# Shaping an antibody Fv against a Rhodococcus XRE regulator

The target was an XRE family transcriptional regulator, or possibly one domain of it, from an unclassified Rhodococcus. Its site comprised helical segments and adjoining loops, with hydrophobic side chains set among charged ones.

Target sequence: MWNKRAVTQKCADAGLTVEEAGKLSGIPDLERQLERTIPLNDHSRALAQILKCSEAELTTADPENWGQVSPTEWGLTPGQ

Starting Fv: VH: DVQLKQSGSSLVQPSQSLSVTCTVSGFGFSKAIVHWVRQSPGKGLEWLGVILGGGYELYNAAFISRLSITKDNSKSQVFFKMNSLQARDTAIYYCARVERKSPSDFQIAYWGQGTSVTVSS VL: DIQVTQTPSSLSASLGGKVTITCKTSQDAYNWVAWYQHKPGKGPRLLIHYASTLQPGIPSRFSGSGSGRDYSFSISNLEPEDIATYYCLQEPGLGTFGGGTKLEIK

Predicted complex (target, then binder):
């Protein structure tokens, strides 16, 4: 899973919005992907290079660091 | 009102270094993203590198061994240095700033006037 | 290692005519392709971003389209001020310019 809190903080440290970091890394819709998505290996590597950190810092198995499911993506009802 | 002003044209001897200062006006310089691009007669526009708002630098792999981009937030200036110039490095060098219209609407839109660099043969 | 192939490298067209320039990227650009006009003595001018979004103040005779790895840029109703070199920029992966297209109007 993407570690949403870590990715958001690393983008801020670099002086980037999440979408700017996604564009520089070639990751479509990164802000949306932070909501409970498993990164592709090429994506986590590319983002780590842009953000000057390790891939391990951008990912997590701990549910407390996962993003939230957006209710707008599933007909205005919370979904998965 | 964003403007980018570059230091003037230069004639450089082979193997010497180029230094260009880009002075950036407008709000939010400390958060600005500034790219460097050159235009050469044989290759057109070529992306060289970028300095991010946090001071992180990223470079084109072909230039990373001889290129350095730094900044001074108190002066609103970005400094471009390239070492070991040869005749093929004769070009017009530009700094360019990202325009942020919204968190999802941003692109390289503000350009300096260019710095013409001639490397003598 | 991203490659961008821009064709043609040069064009000659009549006033009032239409031209089309293409860029092919070696990887999906996710519509993050921009088009620039470059004239001697000036910095490049952004015309189009996100494949098809026209910059404010740019005439509607400029247009862009495409997706994936294939992108197109067109100028209709050609005017004398359109004499320039045009470049695509693939923005993902730190940015790669196409080789450019030199437009002449006969």
């Amino acid at each position: 899973m993407w570690n949403k809190r870590a990715v958001t903080q690393k983008c801020a440290d670099a002086g980037l919005t999440v979408e700017e970091a996604g564009k520089l890394s070639g990751i479509p819709d990164l802000e949306r992907q932070l909501e409970r998505t498993i990164p592709l290996n090429d994506h986590s590597r590319a983002l780590a290079q842009i953000l000057k950190c390790s891939e391990a810092e951008l990912t997590t198995a701990d549910p407390e660091n996962w993003g939230q499911v957006s209710p707008t993506e599933w007909g205005l009802t919370p979904g998965q | 009102d964003v403007q980018l002003k570059q230091s003037g044209s230069s004639l450089v001897q082979p193997s010497q270094s180029l230094s260009v200062t880009c002075t950036v006006s407008g709000f939010g310089f400390s958060k600005a993203i500034v790219h460097w691009v050159r235009q050469s007669p044989g290759k057109g526009l070529e992306w060289l590198g970028v300095i991010l708002g946090g001071g992180y630098e990223l470079y084109n792999a072909a230039f990373i061994s001889r290129l350095s981009i730094t900044k001074d937030n108190s002066k609103s200036q970005v400094f471009f240095k390239m070492n070991s110039l040869q005749a093929r490095d004769t070009a017009i060098y530009y700094c360019a700033r990202v325009e942020r219209k919204s968190p999802s609407d941003f692109q390289i839109a503000y350009w300096g006037q260019g710095t013409s660099v001639t490397v003598s043969s | 290692d991203i490659q961008v192939t821009q064709t043609p490298s040069s064009l000659s067209a009549s006033l009032g005519g239409k031209v089309t320039i293409t860029c092919k990227t070696s990887q999906d650009a996710y519509n993050w392709v921009a088009w620039y006009q470059h004239k001697p003595g000036k910095g490049p001018r952004l015309l189009i971003h996100y494949a098809s979004t026209l910059q404010p103040g740019i005439p509607s005779r400029f247009s862009g389209s495409g997706s994936g790895r294939d992108y197109s840029f067109s100028i209709s109703n050609l005017e004398p001020e359109d004499i320039a070199t045009y470049y695509c920029l693939q923005e993902p992966g730190l940015g790669t310019f196409g080789g450019g297209t030199k437009l002449e109007i006969k």

Numbering runs sequentially along each chain and follows no antibody scheme. All structures and binding effects here were computed rather than measured, so experiments might show otherwise.

Initially, the heavy-chain CDR-H2 loop lay against target A14, L16 and I50 through K52, while CDR-H3 met target G15, E19, E20 and K23. The light chain contacted mainly the target stretch from G22 to P28.

## CDR-H2 and the hydrophobic patch

The first variant carried heavy-chain L58→H, replacing a leucine that rested against target I50. With this mutation, predicted binding came out stronger than for the starting design. The histidine kept that contact, reached target K52 and hydrogen-bonded to the backbone of I50, suggesting that a ring able to both pack and donate a hydrogen bond suited this spot. The variant became the parent, the design on which further mutations were made.

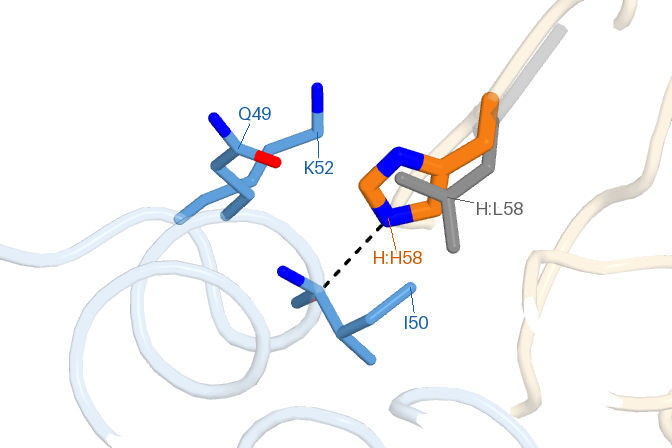
Heavy-chain L58→H, with the old side chain in gray, the new one in orange, and target Q49, I50 and K52 in blue. The close-ups each come from a single predicted structure, whose polar contacts are dashed; a bond that most other predictions lack is treated as absent in the text.

Next came heavy-chain Y56→E + F106→Y. Y56 had packed against target A14, L51 and K52, and F106 against target E19, E20 and K23, with a backbone hydrogen bond to K23. Under these mutations, predicted affinity fell sharply. No reliable binding pose emerged, and this variant alone could not show which mutation was responsible.

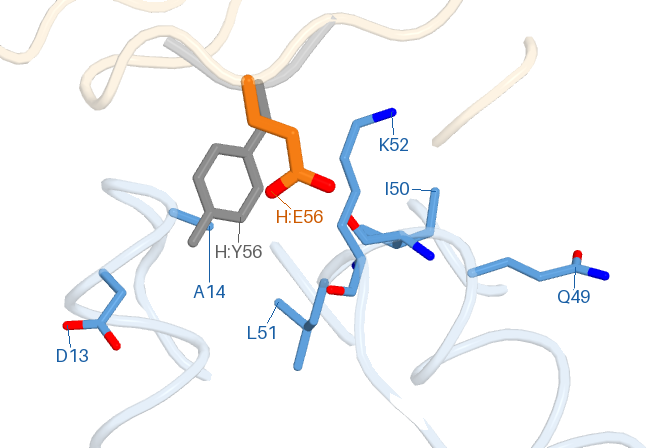
Heavy-chain Y56→E, superimposed on the parent's pose near target A14, L51 and K52.

Heavy-chain L52→F enlarged a side chain that touched target L16. Bearing this substitution, the Fv was predicted to bind far less strongly, and it could not be placed on the target with confidence. Phenylalanine preserved the hydrophobic character, so its bulk or flat shape was the likelier problem.

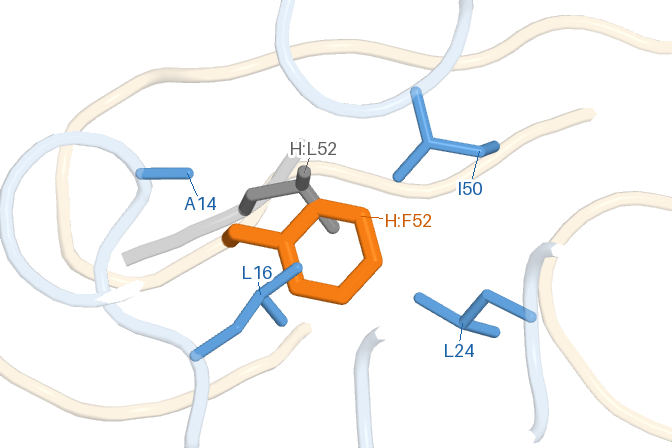
Heavy-chain L52→F, overlaid on the parent's pose beside target A14, L16, L24 and I50.

## CDR-H3 and the light-chain loops

Heavy-chain S104→K + light-chain P92→A altered a serine whose backbone hydrogen-bonded to target E19 and a proline that lay against target G26. With this pair, modelled binding was stronger than for the parent, and the variant took its place.

Heavy-chain K104 packed against target E19, while light-chain A92 only grazed target K23 and G26. The backbone hydrogen bond of light-chain G93 moved from target L24 to K23, and light-chain W32 and L94 lost their packing against target G22 and L24, respectively. A positive charge near glutamate may have helped, as may a loop freed from proline's constraint, but neither mutation was tested alone.

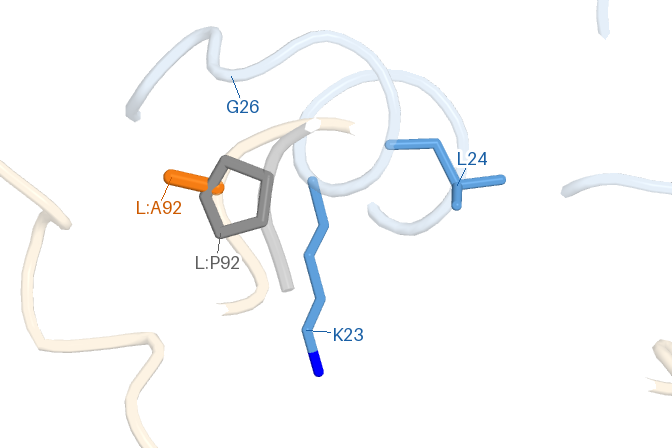
Light-chain P92→A beside target K23, L24 and G26.

Light-chain Y30→V + G93→R replaced the tyrosine resting on target P28 and the glycine bonded to the backbone of target K23. Under these mutations, computed affinity dropped steeply. The Fv adopted a different pose, in which V30 made no lasting contact and R93 touched target L40, formed a salt bridge with D42 and hydrogen-bonded to H43. These attractive-looking contacts apparently could not make up for losing the original arrangement.

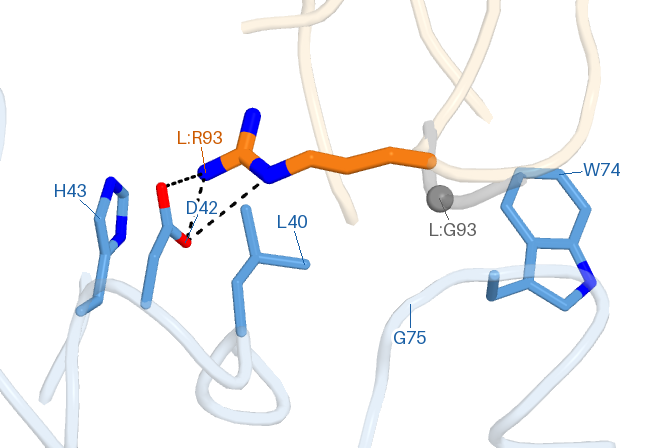
Light-chain G93→R near target L40, D42 and H43, with the parent superimposed on the new pose.

## The heavy-chain loops around target A14 and E19

Heavy-chain G54→K added a side chain where glycine had made a backbone-to-backbone hydrogen bond with target A14. Bearing it, the Fv was expected to bind less strongly. K54 packed against target D13 and A14, and heavy-chain Y56 and P103 gained contacts with target D13 and T17, respectively. However, neither position 54 nor heavy-chain G53 kept its hydrogen bond to A14, which suggested that this close backbone approach depended on glycine.

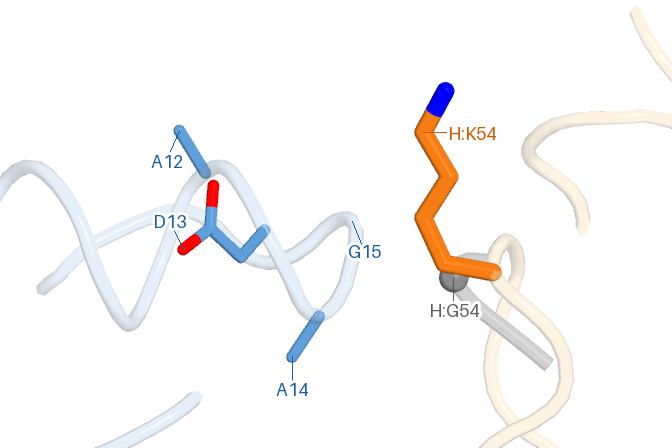
Heavy-chain G54→K beside target A12, D13, A14 and G15.

Heavy-chain P103→K changed a proline that only brushed target T17 and E19. With the lysine, predicted binding came out about equal to the parent's, and the mutation was not kept. K103 formed a salt bridge with target E31, but the cost of shedding water and ordering a flexible side chain may have cancelled the attraction.

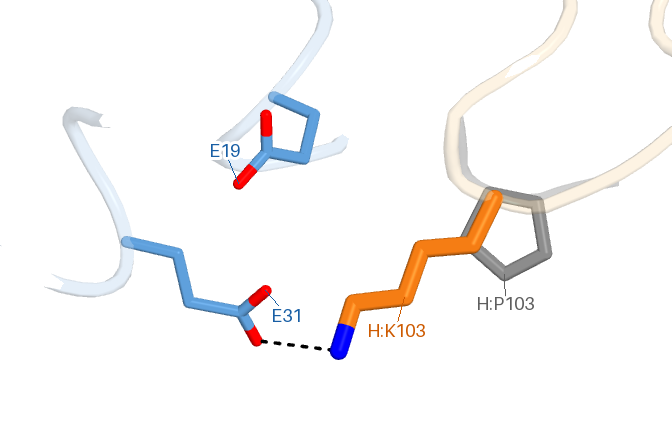
Heavy-chain P103→K with target E19 and E31.

Heavy-chain G54→K + P103→K then replaced both the glycine bonded to target A14 and the proline near target T17 and E19. Under the combination, modelled affinity went down. K54 lay against target D13, A14 and G15, while K103 merely skimmed E19. The backbone bonds to A14 disappeared again, as did the hydrogen bond from heavy-chain R100 to target G15. The single variants pointed to G54→K as the likely cause.

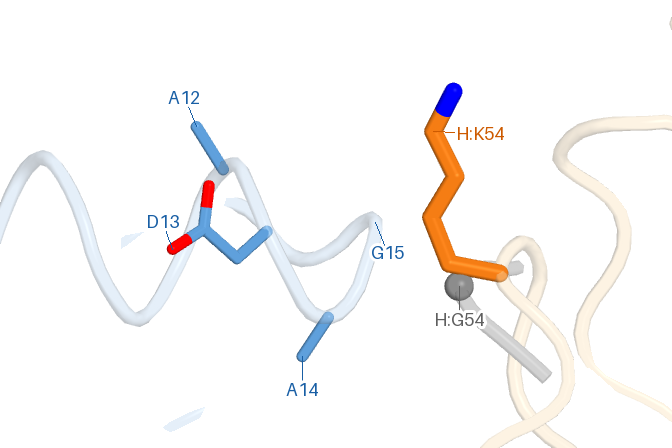
Heavy-chain G54→K in the double variant, near target D13, A14 and G15.

## CDR-H1 and the neighbouring heavy-chain loops

Heavy-chain V34→I enlarged a residue that had no persistent contact with the target. Bearing this substitution, the Fv bound with essentially unchanged predicted strength, and the parent was retained. Isoleucine made no lasting contact either, consistent with a conservative change outside the binding surface.

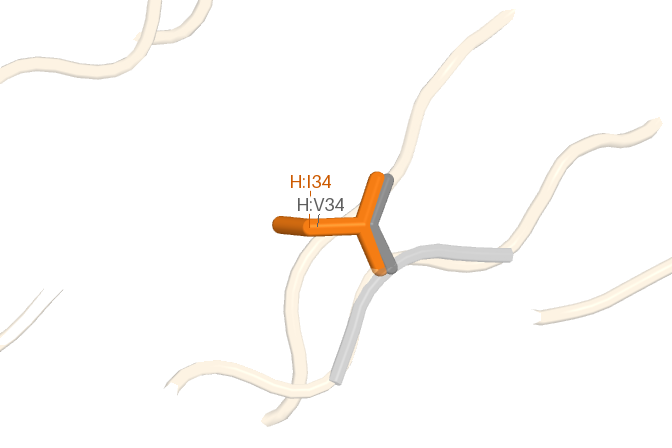
Heavy-chain V34→I, with no target residue close enough to be drawn.

Heavy-chain Y56→L exchanged the ring lying against target A14, L51 and K52 for a smaller aliphatic group. With leucine, computed binding roughly matched that of the parent, which stayed in place. L56 still touched L51 and K52, though no longer A14. Nonpolar packing thus seemed sufficient here, without the aromatic ring or its hydroxyl.

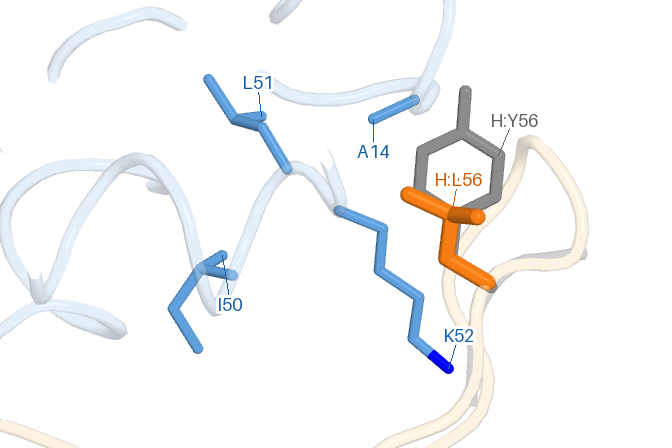
Heavy-chain Y56→L near target A14, I50, L51 and K52, with the parent overlaid on the new pose.

Heavy-chain Y56→E, now on its own, put an acid in place of the same tyrosine beside target A14, L51 and K52. Under this mutation, predicted affinity fell greatly, and no dependable pose was found. Although target K52 offered an opposite charge, a carboxylate was probably a poor substitute for nonpolar packing. This mutation was enough to account for the earlier result with heavy-chain Y56→E + F106→Y, leaving the effect of F106→Y unknown.

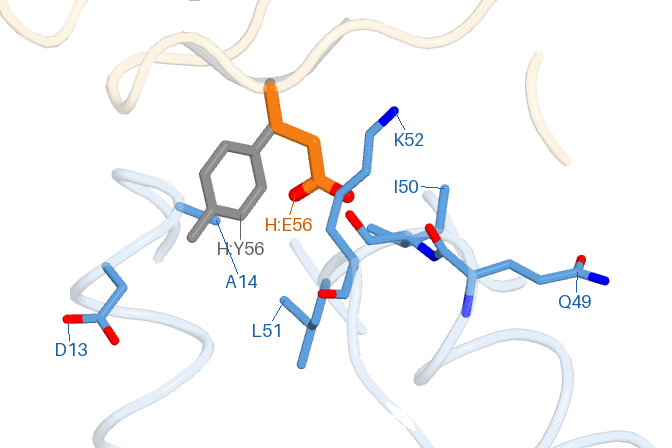
Heavy-chain Y56→E alone, superimposed on the parent's pose near target A14, L51 and K52.

Heavy-chain V34→I + P103→K changed the valine that lacked stable target contact and the proline that grazed target T17 and E19. Bearing both, the Fv was predicted to bind about as strongly as the parent, and neither was carried forward. I34 remained uninvolved, while K103 packed against target E31 and formed a salt bridge with it, again without evident benefit.

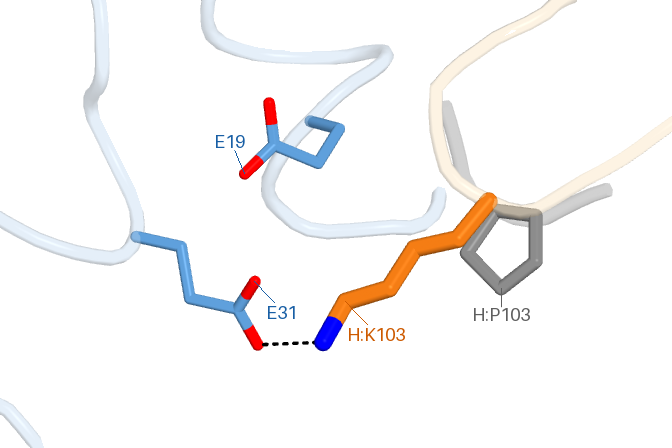
Heavy-chain P103→K in the double variant, with target E19 and E31.

## CDR-H2 against target A14, L16 and L51

Heavy-chain Y56→K placed a positive charge where tyrosine had touched target A14, L51 and K52. With lysine, modelled binding came out far weaker than for the parent, and the pose was uncertain. Repulsion from K52 might have contributed, but could not explain the glutamate result. Since leucine was tolerated and both charges were not, a need for an uncharged, hydrophobic side chain was the simpler inference.

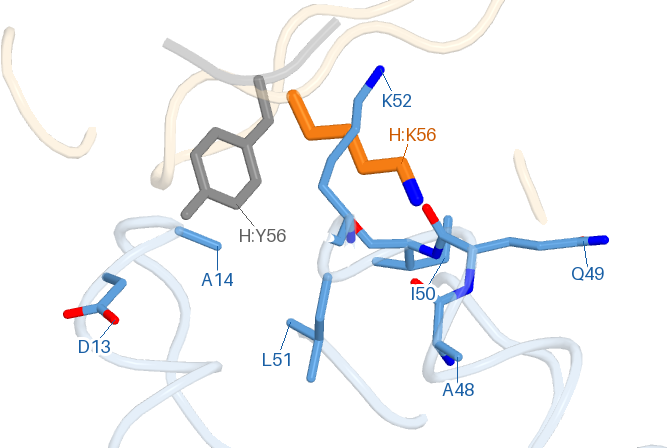
Heavy-chain Y56→K, overlaid on the parent's pose beside target A14, I50, L51 and K52.

Heavy-chain L52→R replaced the leucine in contact with target L16. Under this mutation, expected affinity dropped sharply, with no well-defined complex. Burying a charge was probably costly, and together with the phenylalanine result this suggested a snug, nonpolar space with little room for anything larger than leucine.

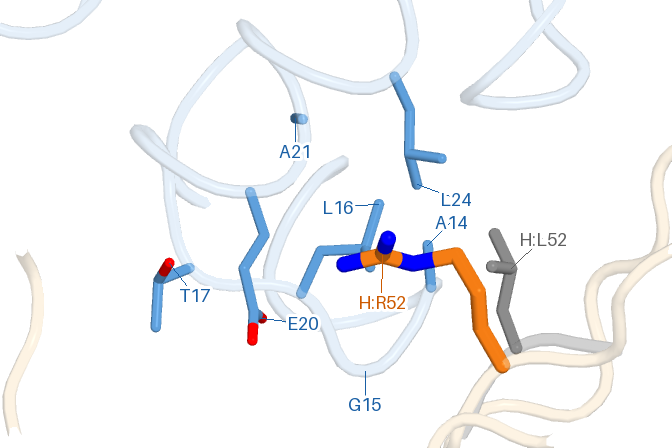
Heavy-chain L52→R, superimposed on the parent's pose near target A14, L16, E20 and L24.

Heavy-chain G53→D altered a glycine whose backbone hydrogen-bonded to that of target A14. Bearing the aspartate, the Fv was predicted to bind much less strongly. No trustworthy pose was available to explain why, but crowding, a buried charge or a distorted turn could each have disrupted the backbone pairing.

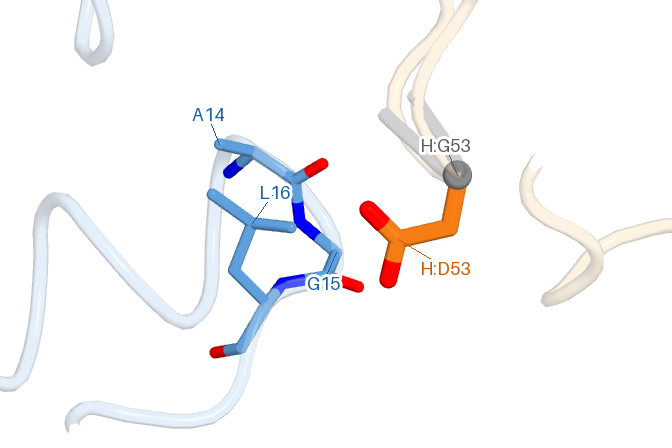
Heavy-chain G53→D, overlaid on the parent's pose beside target A14, G15 and L16.

## The whole interface

The best design carried heavy-chain L58→H + heavy-chain S104→K + light-chain P92→A. Its predicted binding was far stronger than that of the starting Fv, and its interface was modelled with confidence.

Final Fv: VH: DVQLKQSGSSLVQPSQSLSVTCTVSGFGFSKAIVHWVRQSPGKGLEWLGVILGGGYEHYNAAFISRLSITKDNSKSQVFFKMNSLQARDTAIYYCARVERKSPKDFQIAYWGQGTSVTVSS VL: DIQVTQTPSSLSASLGGKVTITCKTSQDAYNWVAWYQHKPGKGPRLLIHYASTLQPGIPSRFSGSGSGRDYSFSISNLEPEDIATYYCLQEAGLGTFGGGTKLEIK

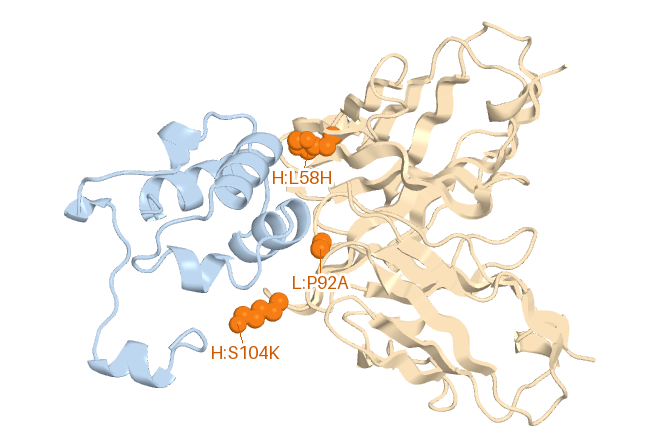
The final complex, with the target in pale blue, the Fv in pale orange and the side chains that differ from the start as orange spheres.

Against this target, the predictions favored a closely fitted heavy-chain CDR-H2. That meant leucine at 52 against target L16, glycines at 53 and 54 bonding to the backbone of target A14, tyrosine or leucine at 56 against target L51 and K52, and histidine at 58 to combine packing with a hydrogen bond to target I50. They also favored heavy-chain K104 and light-chain A92 as a pair, and keeping light-chain Y30 and G93, which were likewise only changed together.

Elsewhere, the modelled interface included salt bridges from heavy-chain R100 to target E20 and from light-chain E91 to target K23, aromatic packing by heavy-chain F106 and light-chain W32 around K23, and heavy-chain I33 against target L16. None of these positions was varied alone.

The predictions argued against larger residues at heavy-chain 52, replacing the glycines at 53 or 54, and either charge at 56. They gave no reward for an extra salt bridge to target E31, and favored keeping the existing backbone hydrogen bonds and hydrophobic fit over reaching for new contacts at their expense.